Student: What chemical problem does this site on the DUF1828 domain-containing protein from Companilactobacillus pose?

Tutor: It mixes greasy side chains with charged ones, several of them lysines, across loops, strands and helices. A binder has to cover the nonpolar parts without stranding charges away from water. Every structure and binding effect discussed here comes from a computer prediction, not from an experiment.

Student: The target sequence is: MTSIANDKKKRESKMDNDSYLTFPFEMGTLKEIKIRKIISGDQISLTDDGKVVRELILAGIGLNQVQECATKFGVDFDNQTLTITTDIDHVKMAKDKILQTMLLLATR

The starting binder, a nanobody, is: QVQLVESGGGLVQAGGSLTLSCVASGRTSGIYDEGWFRQAPGKEREFVAAIDVNLGGTNYADSVKGRFTISRDDAKNTVYLQMNSLKPEETAVYYCAANALVRRSGVTTPTTYWGQGTQVTVSS

Co-folded model of the target and the binder:
Amino acid sequence: MTSIANDKKKRESKMDNDSYLTFPFEMGTLKEIKIRKIISGDQISLTDDGKVVRELILAGIGLNQVQECATKFGVDFDNQTLTITTDIDHVKMAKDKILQTMLLLATR
Amino acid sequence: QVQLVESGGGLVQAGGSLTLSCVASGRTSGIYDEGWFRQAPGKEREFVAAIDVNLGGTNYADSVKGRFTISRDDAKNTVYLQMNSLKPEETAVYYCAANALVRRSGVTTPTTYWGQGTQVTVSS
């Protein structure tokens, strides 16, 4: 153990298999949407890393509301985190599902 | 294989602007990330910016946020780096990079391809 790089918890954005993508959408109190992309083999996982869910909870959205909305769009909600796992052929659809979940909740 | 060809480097005054281009050719269908790195004399290569080919999301190094913009033209397989308000310390060789999922013998593995680099020199 271990990398001194732990003092860069934000992790400088990199071209690696675990990175954050920034989308220039403002939503409620969020100035921009960040989605974590994790690539493992031919699988691609997209997750809010719990950060969007935290903002929704601070804005008064209940965890049961998040779960119901996530289920509607086929997004996993576990440990206060939204995640969807897919492959390269379906990753655009997966992005739409997780973003729609966030947007519907943010406009309640 | 993927070939990456950079262009647009050169000499520019401090505070000036420059646009770098990177054209990808060959077996480009598996590319999922494209971006730019730079290496100044005596320093390690450092990340500058990246864009996800499929999702459009971007990442920037903190030192360039607000001044540099990465974009992509899907039809041309070309990624651009618009660099504004350039500083002398940004003098470096700038490299284009692409991450691709490459299938060989039924196995899909991530592979990174690099261009040869283009020199950017920012004079005081």

Numbering is sequential along each chain, with no antibody scheme. What happens when the binder's glutamate 34, in CDR1, is changed to threonine?

Tutor: The mutation is predicted to be tolerated, ranking level with the start. Both side chains only graze the target's Met15. The binder's Asn59, Tyr60 and Lys65 gain contact with the target's Lys14, the last pairing like charges, while its Asn99 stops packing on Met15. The start remains the running best.

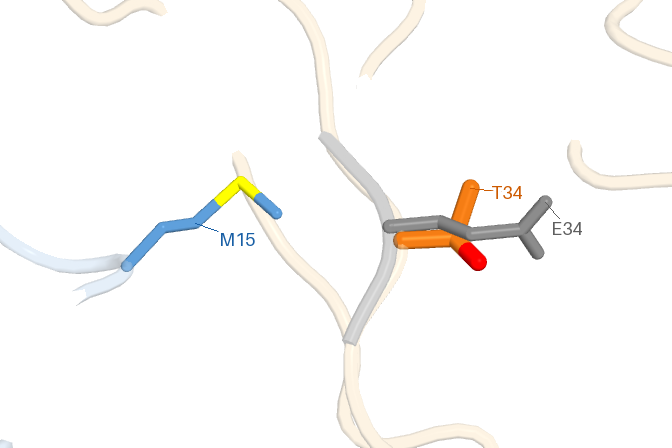
Glutamate 34 to threonine beside the target's Met15, with the old side chain gray, the new one orange and target residues blue. Throughout, dashed lines are the polar contacts of just the one model drawn; the description keeps to bonds found in a majority of the models.

Student: And glutamate 34 to aspartate?

Tutor: Predicted affinity is about unchanged, so it isn't kept. Position 34 still just brushes Met15, but the pose shifts. The binder's Ile31 gains packing on the target's Ile44, Ile88 and Val91, while its Tyr32 loses Asn17 and Ile39, and its Phe47 loses Ser13. These changes may cancel.

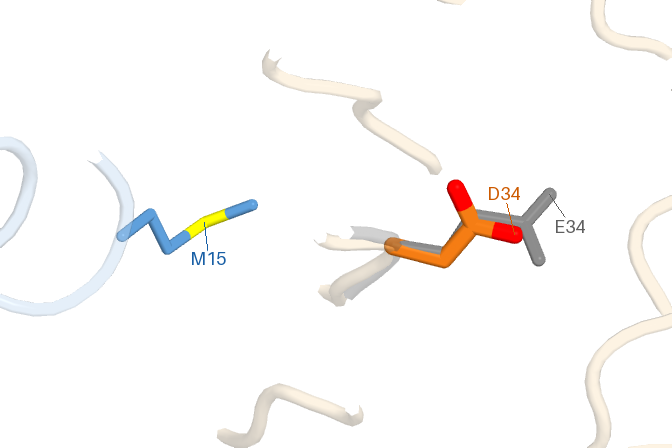
Glutamate 34 to aspartate near the target's Met15, with the old binder laid onto the new pose.

Student: What about its neighbor, aspartate 33 to asparagine?

Tutor: That mutant ranks worse. The binder's Asp33 packs on the target's Met15 and forms a salt bridge with its Lys37. Asparagine keeps the shape but drops the charge, which suggests the salt bridge matters. The mutant has no reliable pose, so its own contacts are unknown.

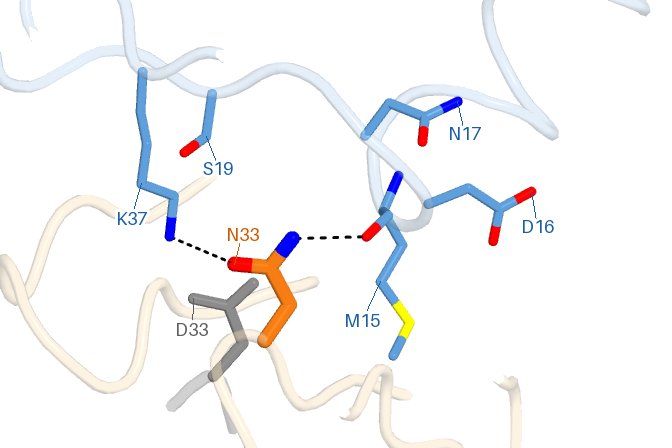
Aspartate 33 to asparagine, with the target's Met15, Asp16, Asn17 and Lys37.

Student: In CDR3, how does asparagine 99 to glycine fare?

Tutor: Predicted affinity falls, and the docking becomes uncertain. Asn99 packs on the target's Met15 and hydrogen-bonds to its backbone. Glycine has no side chain for either job and may also loosen the loop.

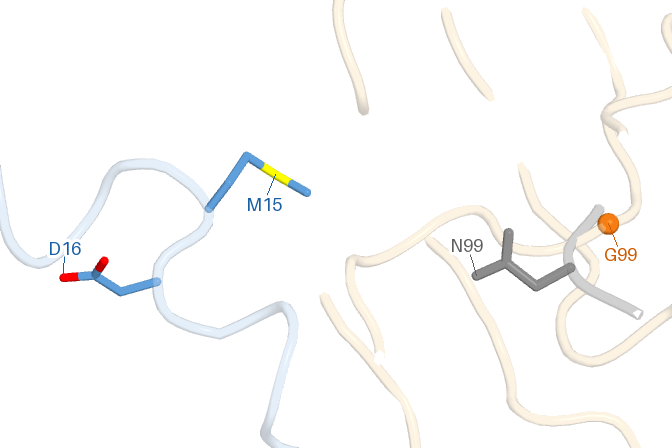
Asparagine 99 to glycine, with the target's Met15 and Asp16.

Student: What does aspartate 33 to serine do?

Tutor: It scores far below the running best, with no trustworthy placement. Serine is neutral and shorter, so it probably gives up both the salt bridge to the target's Lys37 and some cover for Met15.

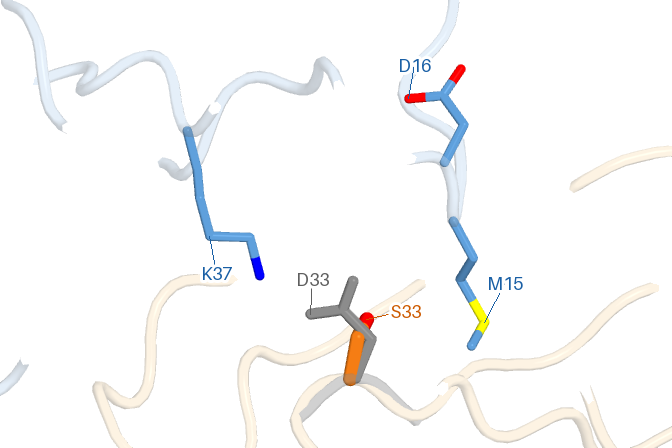
Aspartate 33 to serine, laid onto the earlier pose, with the target's Met15, Asp16 and Lys37.

Student: And glutamate 34 to methionine?

Tutor: This is predicted to be damaging, and leaves the pose in doubt. Glu34 hardly touches the target's Met15, so lost contacts don't explain it. A long nonpolar side chain might disturb the nanobody's own packing.

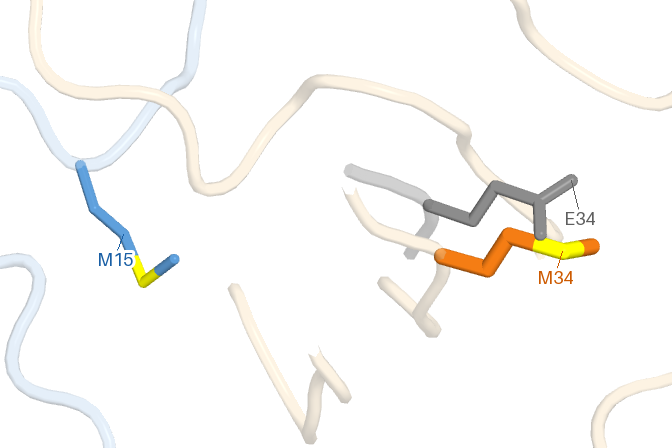
Glutamate 34 to methionine beside the target's Met15.

Student: How about asparagine 99 to tyrosine?

Tutor: It ranks worse, without a dependable pose. The ring may be too large to sit where the amide meets the backbone of the target's Met15.

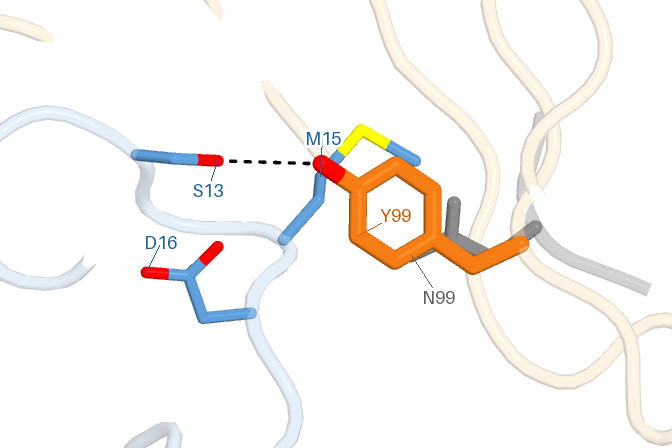
Asparagine 99 to tyrosine, with the target's Ser13, Met15 and Asp16.

Student: What follows from glycine 35 to lysine, at the end of CDR1?

Tutor: Predicted affinity falls sharply, and no clear binding mode emerges. Gly35 lightly touches the target's Met15, which the binder's Asp33, Phe37, Ala50 and Asn99 surround. Lysine would plausibly crowd that pocket and put a charge against a nonpolar side chain.

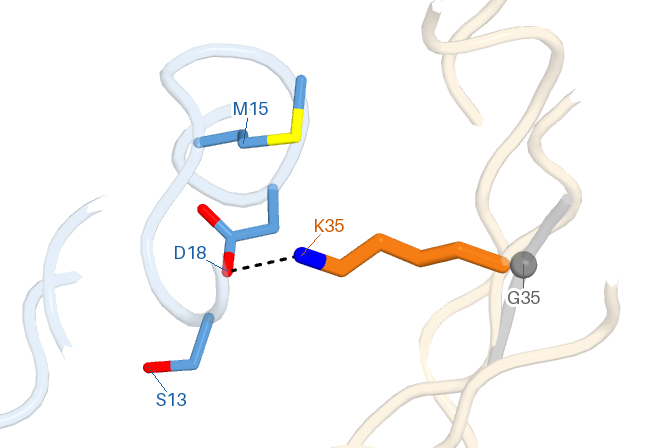
Glycine 35 to lysine, with the target's Ser13, Met15 and Asp18.

Student: And aspartate 33 to tyrosine?

Tutor: That mutant ranks far worse and can't be placed with confidence. Tyrosine adds bulk beside the target's Met15 and offers no negative charge to Lys37. Asparagine, serine and tyrosine differ in size but are all neutral, so the lost charge is the likeliest shared cause.

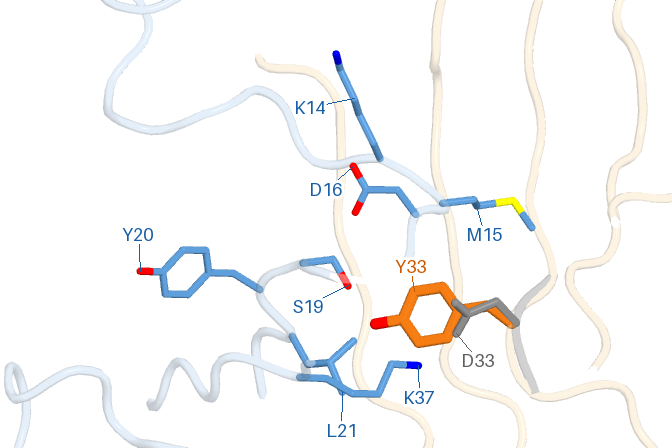
Aspartate 33 to tyrosine, laid onto the earlier pose, with target residues including Met15, Leu21 and Lys37.

Student: In CDR2, what about leucine 55 to asparagine?

Tutor: It is predicted to be severely damaging, with an unresolved pose. Leu55 nestles among the target's Leu21, Phe23, Leu46, Val91 and Lys95, and its backbone hydrogen-bonds to that lysine. An amide would probably lose its water in this greasy pocket and find few partners in return.

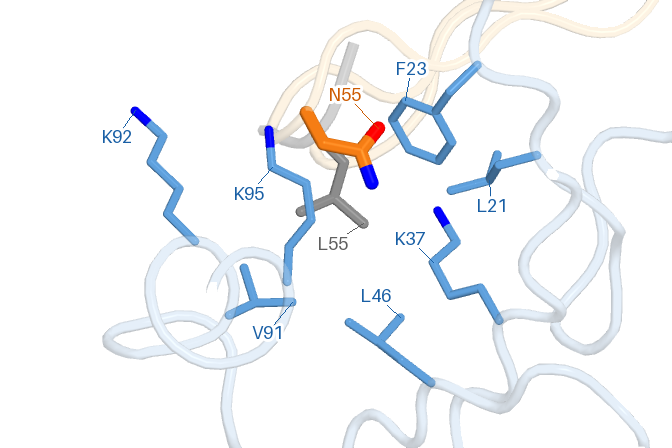
Leucine 55 to asparagine, laid onto the earlier pose, with the target's Leu21, Phe23, Leu46, Val91 and Lys95.

Student: And asparagine 59 to leucine?

Tutor: The mutant scores far below the running best, and its placement is unreliable. Asn59 only skims the target's Ser13, Lys14, Ser19 and Tyr20, so the contacts hardly account for such a drop. Leucine may suit these polar surroundings poorly.

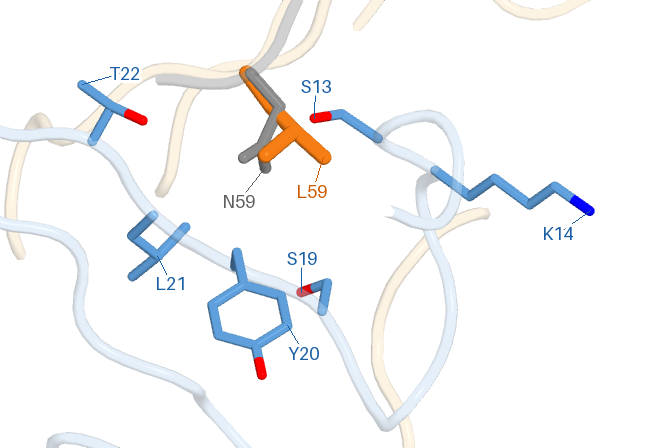
Asparagine 59 to leucine, laid onto the earlier pose, with the target's Ser13, Lys14, Ser19 and Tyr20.

Student: What happens with leucine 55 to phenylalanine?

Tutor: Predicted affinity falls steeply, again without a credible pose. Being hydrophobic is apparently not enough. The target's pocket around Leu21, Leu46 and Val91 may lack room for a broad, rigid ring.

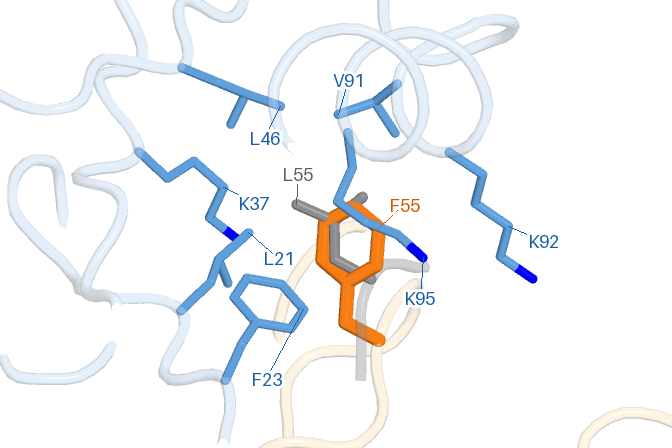
Leucine 55 to phenylalanine, with the target's Leu21, Phe23, Leu46, Val91 and Lys95.

Student: How does asparagine 99 to serine compare?

Tutor: It is predicted to be tolerated, with no real gain, so the start stays. Serine barely reaches the target's Met15 and loses the hydrogen bond to its backbone, and the binder's Tyr32 loses its bond to Asn17. The Met15 bond therefore looks dispensable. Given glycine and tyrosine, a small polar side chain may be what counts here.

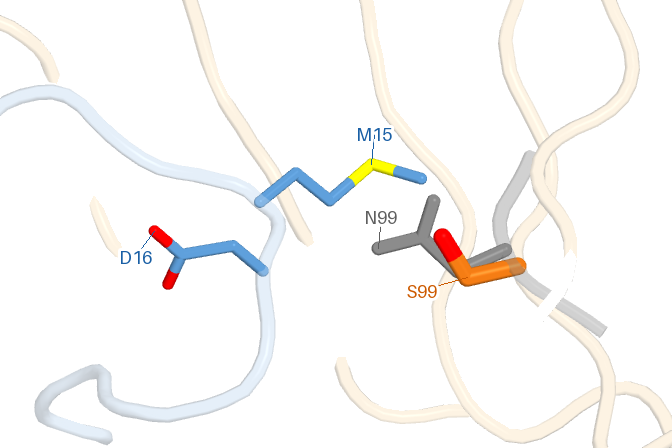
Asparagine 99 to serine, with the target's Met15 and Asp16.

Student: And glycine 57 to isoleucine, in CDR2?

Tutor: That ranks worse, with the docking left uncertain. Gly57 lies lightly against the target's strand at Leu21, Thr22 and Phe23. A branched side chain could hold the chains apart, or strain a backbone shape that glycine adopts easily.

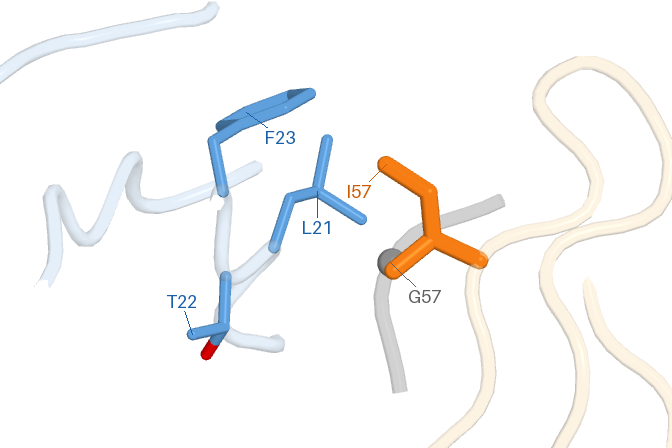
Glycine 57 to isoleucine, with the target's Leu21, Thr22 and Phe23.

Student: What about the next position, threonine 58 to tyrosine?

Tutor: Predicted affinity rises, and this mutant becomes the running best. Thr58 pairs backbone to backbone with the target's Thr22. Tyr58 keeps that bond, adds another from its backbone to Thr22, and packs on Thr22 and Pro24. Aromatic rings often sit well against proline, so the extra packing probably reinforces the backbone pairing.

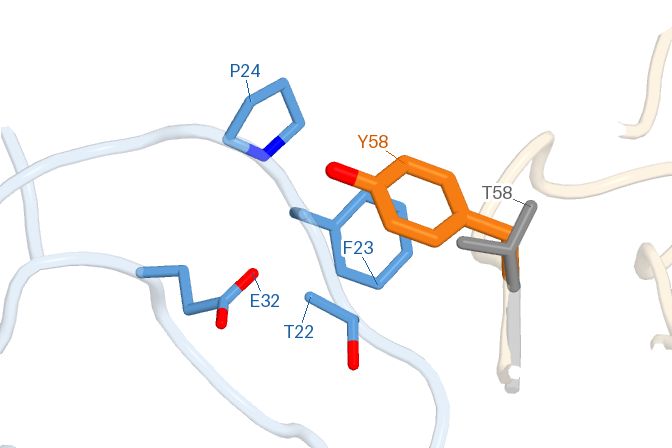
Threonine 58 to tyrosine, with the target's Thr22, Phe23, Pro24 and Glu32.

Student: With Tyr58 in place, what does leucine 55 to isoleucine do?

Tutor: It scores above the running best and is carried forward. In the Tyr58 design, Leu55 packs on the target's Leu21, Leu46, Val91 and Lys95, but no longer on Phe23. Ile55 keeps that packing and regains Phe23, though the backbone hydrogen bond to Lys95 goes. The same volume, branched differently, seems to fit the pocket better.

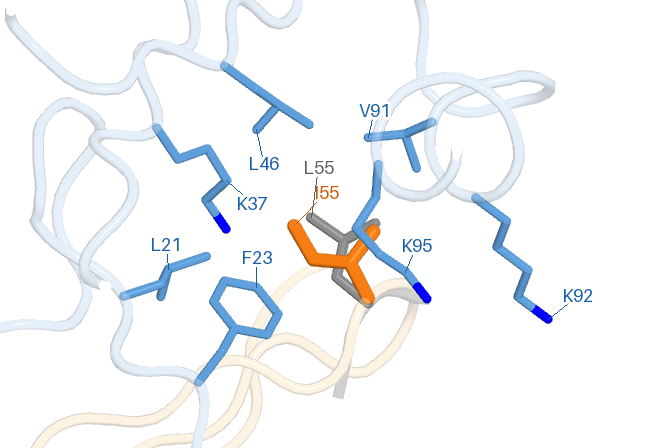
Leucine 55 to isoleucine, with the target's Leu21, Phe23, Leu46, Val91 and Lys95.

Student: On top of Tyr58 and Ile55, how does glutamate 34 to glycine fare?

Tutor: It is predicted to be advantageous and joins the running best. Glycine grazes the target's Met15 just as glutamate does, so contacts don't explain the gain. Removing the side chain may let CDR1 settle. Threonine and aspartate were neutral on the starting design, so neither shortening nor losing the charge obviously suffices.

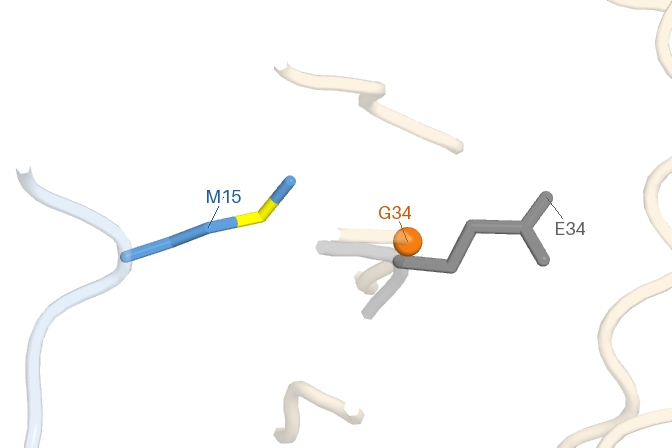
Glutamate 34 to glycine beside the target's Met15.

Student: Which design is best overall?

Tutor: The one combining threonine 58 to tyrosine, leucine 55 to isoleucine and glutamate 34 to glycine. It ranks far better than the start, and its interface is predicted with confidence. Its sequence is: QVQLVESGGGLVQAGGSLTLSCVASGRTSGIYDGGWFRQAPGKEREFVAAIDVNIGGYNYADSVKGRFTISRDDAKNTVYLQMNSLKPEETAVYYCAANALVRRSGVTTPTTYWGQGTQVTVSS

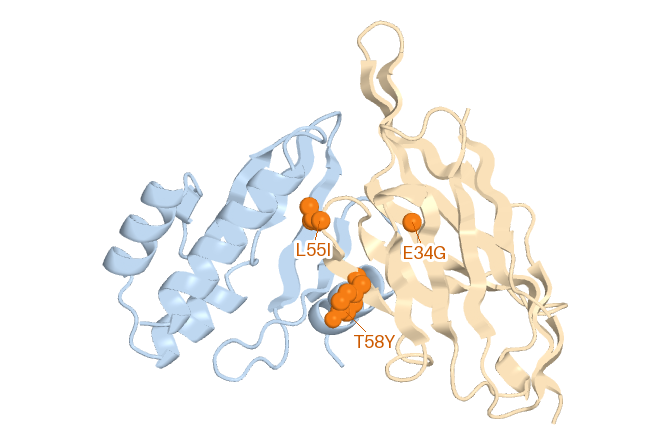
The final complex, with the target pale blue, the binder pale orange and the side chains that differ from the start as orange spheres.

Student: So what does this target want from a binder?

Tutor: The predictions favor enclosing the target's Met15 with the binder's Asp33, Phe37, Phe47, Ala50, Ala97 and Asn99, and meeting its Lys37 with negative charge. Asp33 and Asp52 both supply that, though only Asp33 is varied here. The pocket of Leu21, Phe23, Leu46, Val91 and Lys95 favors a mid-sized aliphatic side chain at binder position 55, with isoleucine ahead of leucine. At 58, tyrosine pairs with the target's Thr22 and covers Pro24.

Elsewhere on the binder, the predictions favor glycine at 34, 35 and 57, asparagine at 59, and asparagine or serine at 99. They argue against neutral residues at 33, an amide or ring at 55, bulk at 35 or 57, methionine at 34, leucine at 59, and glycine or tyrosine at 99.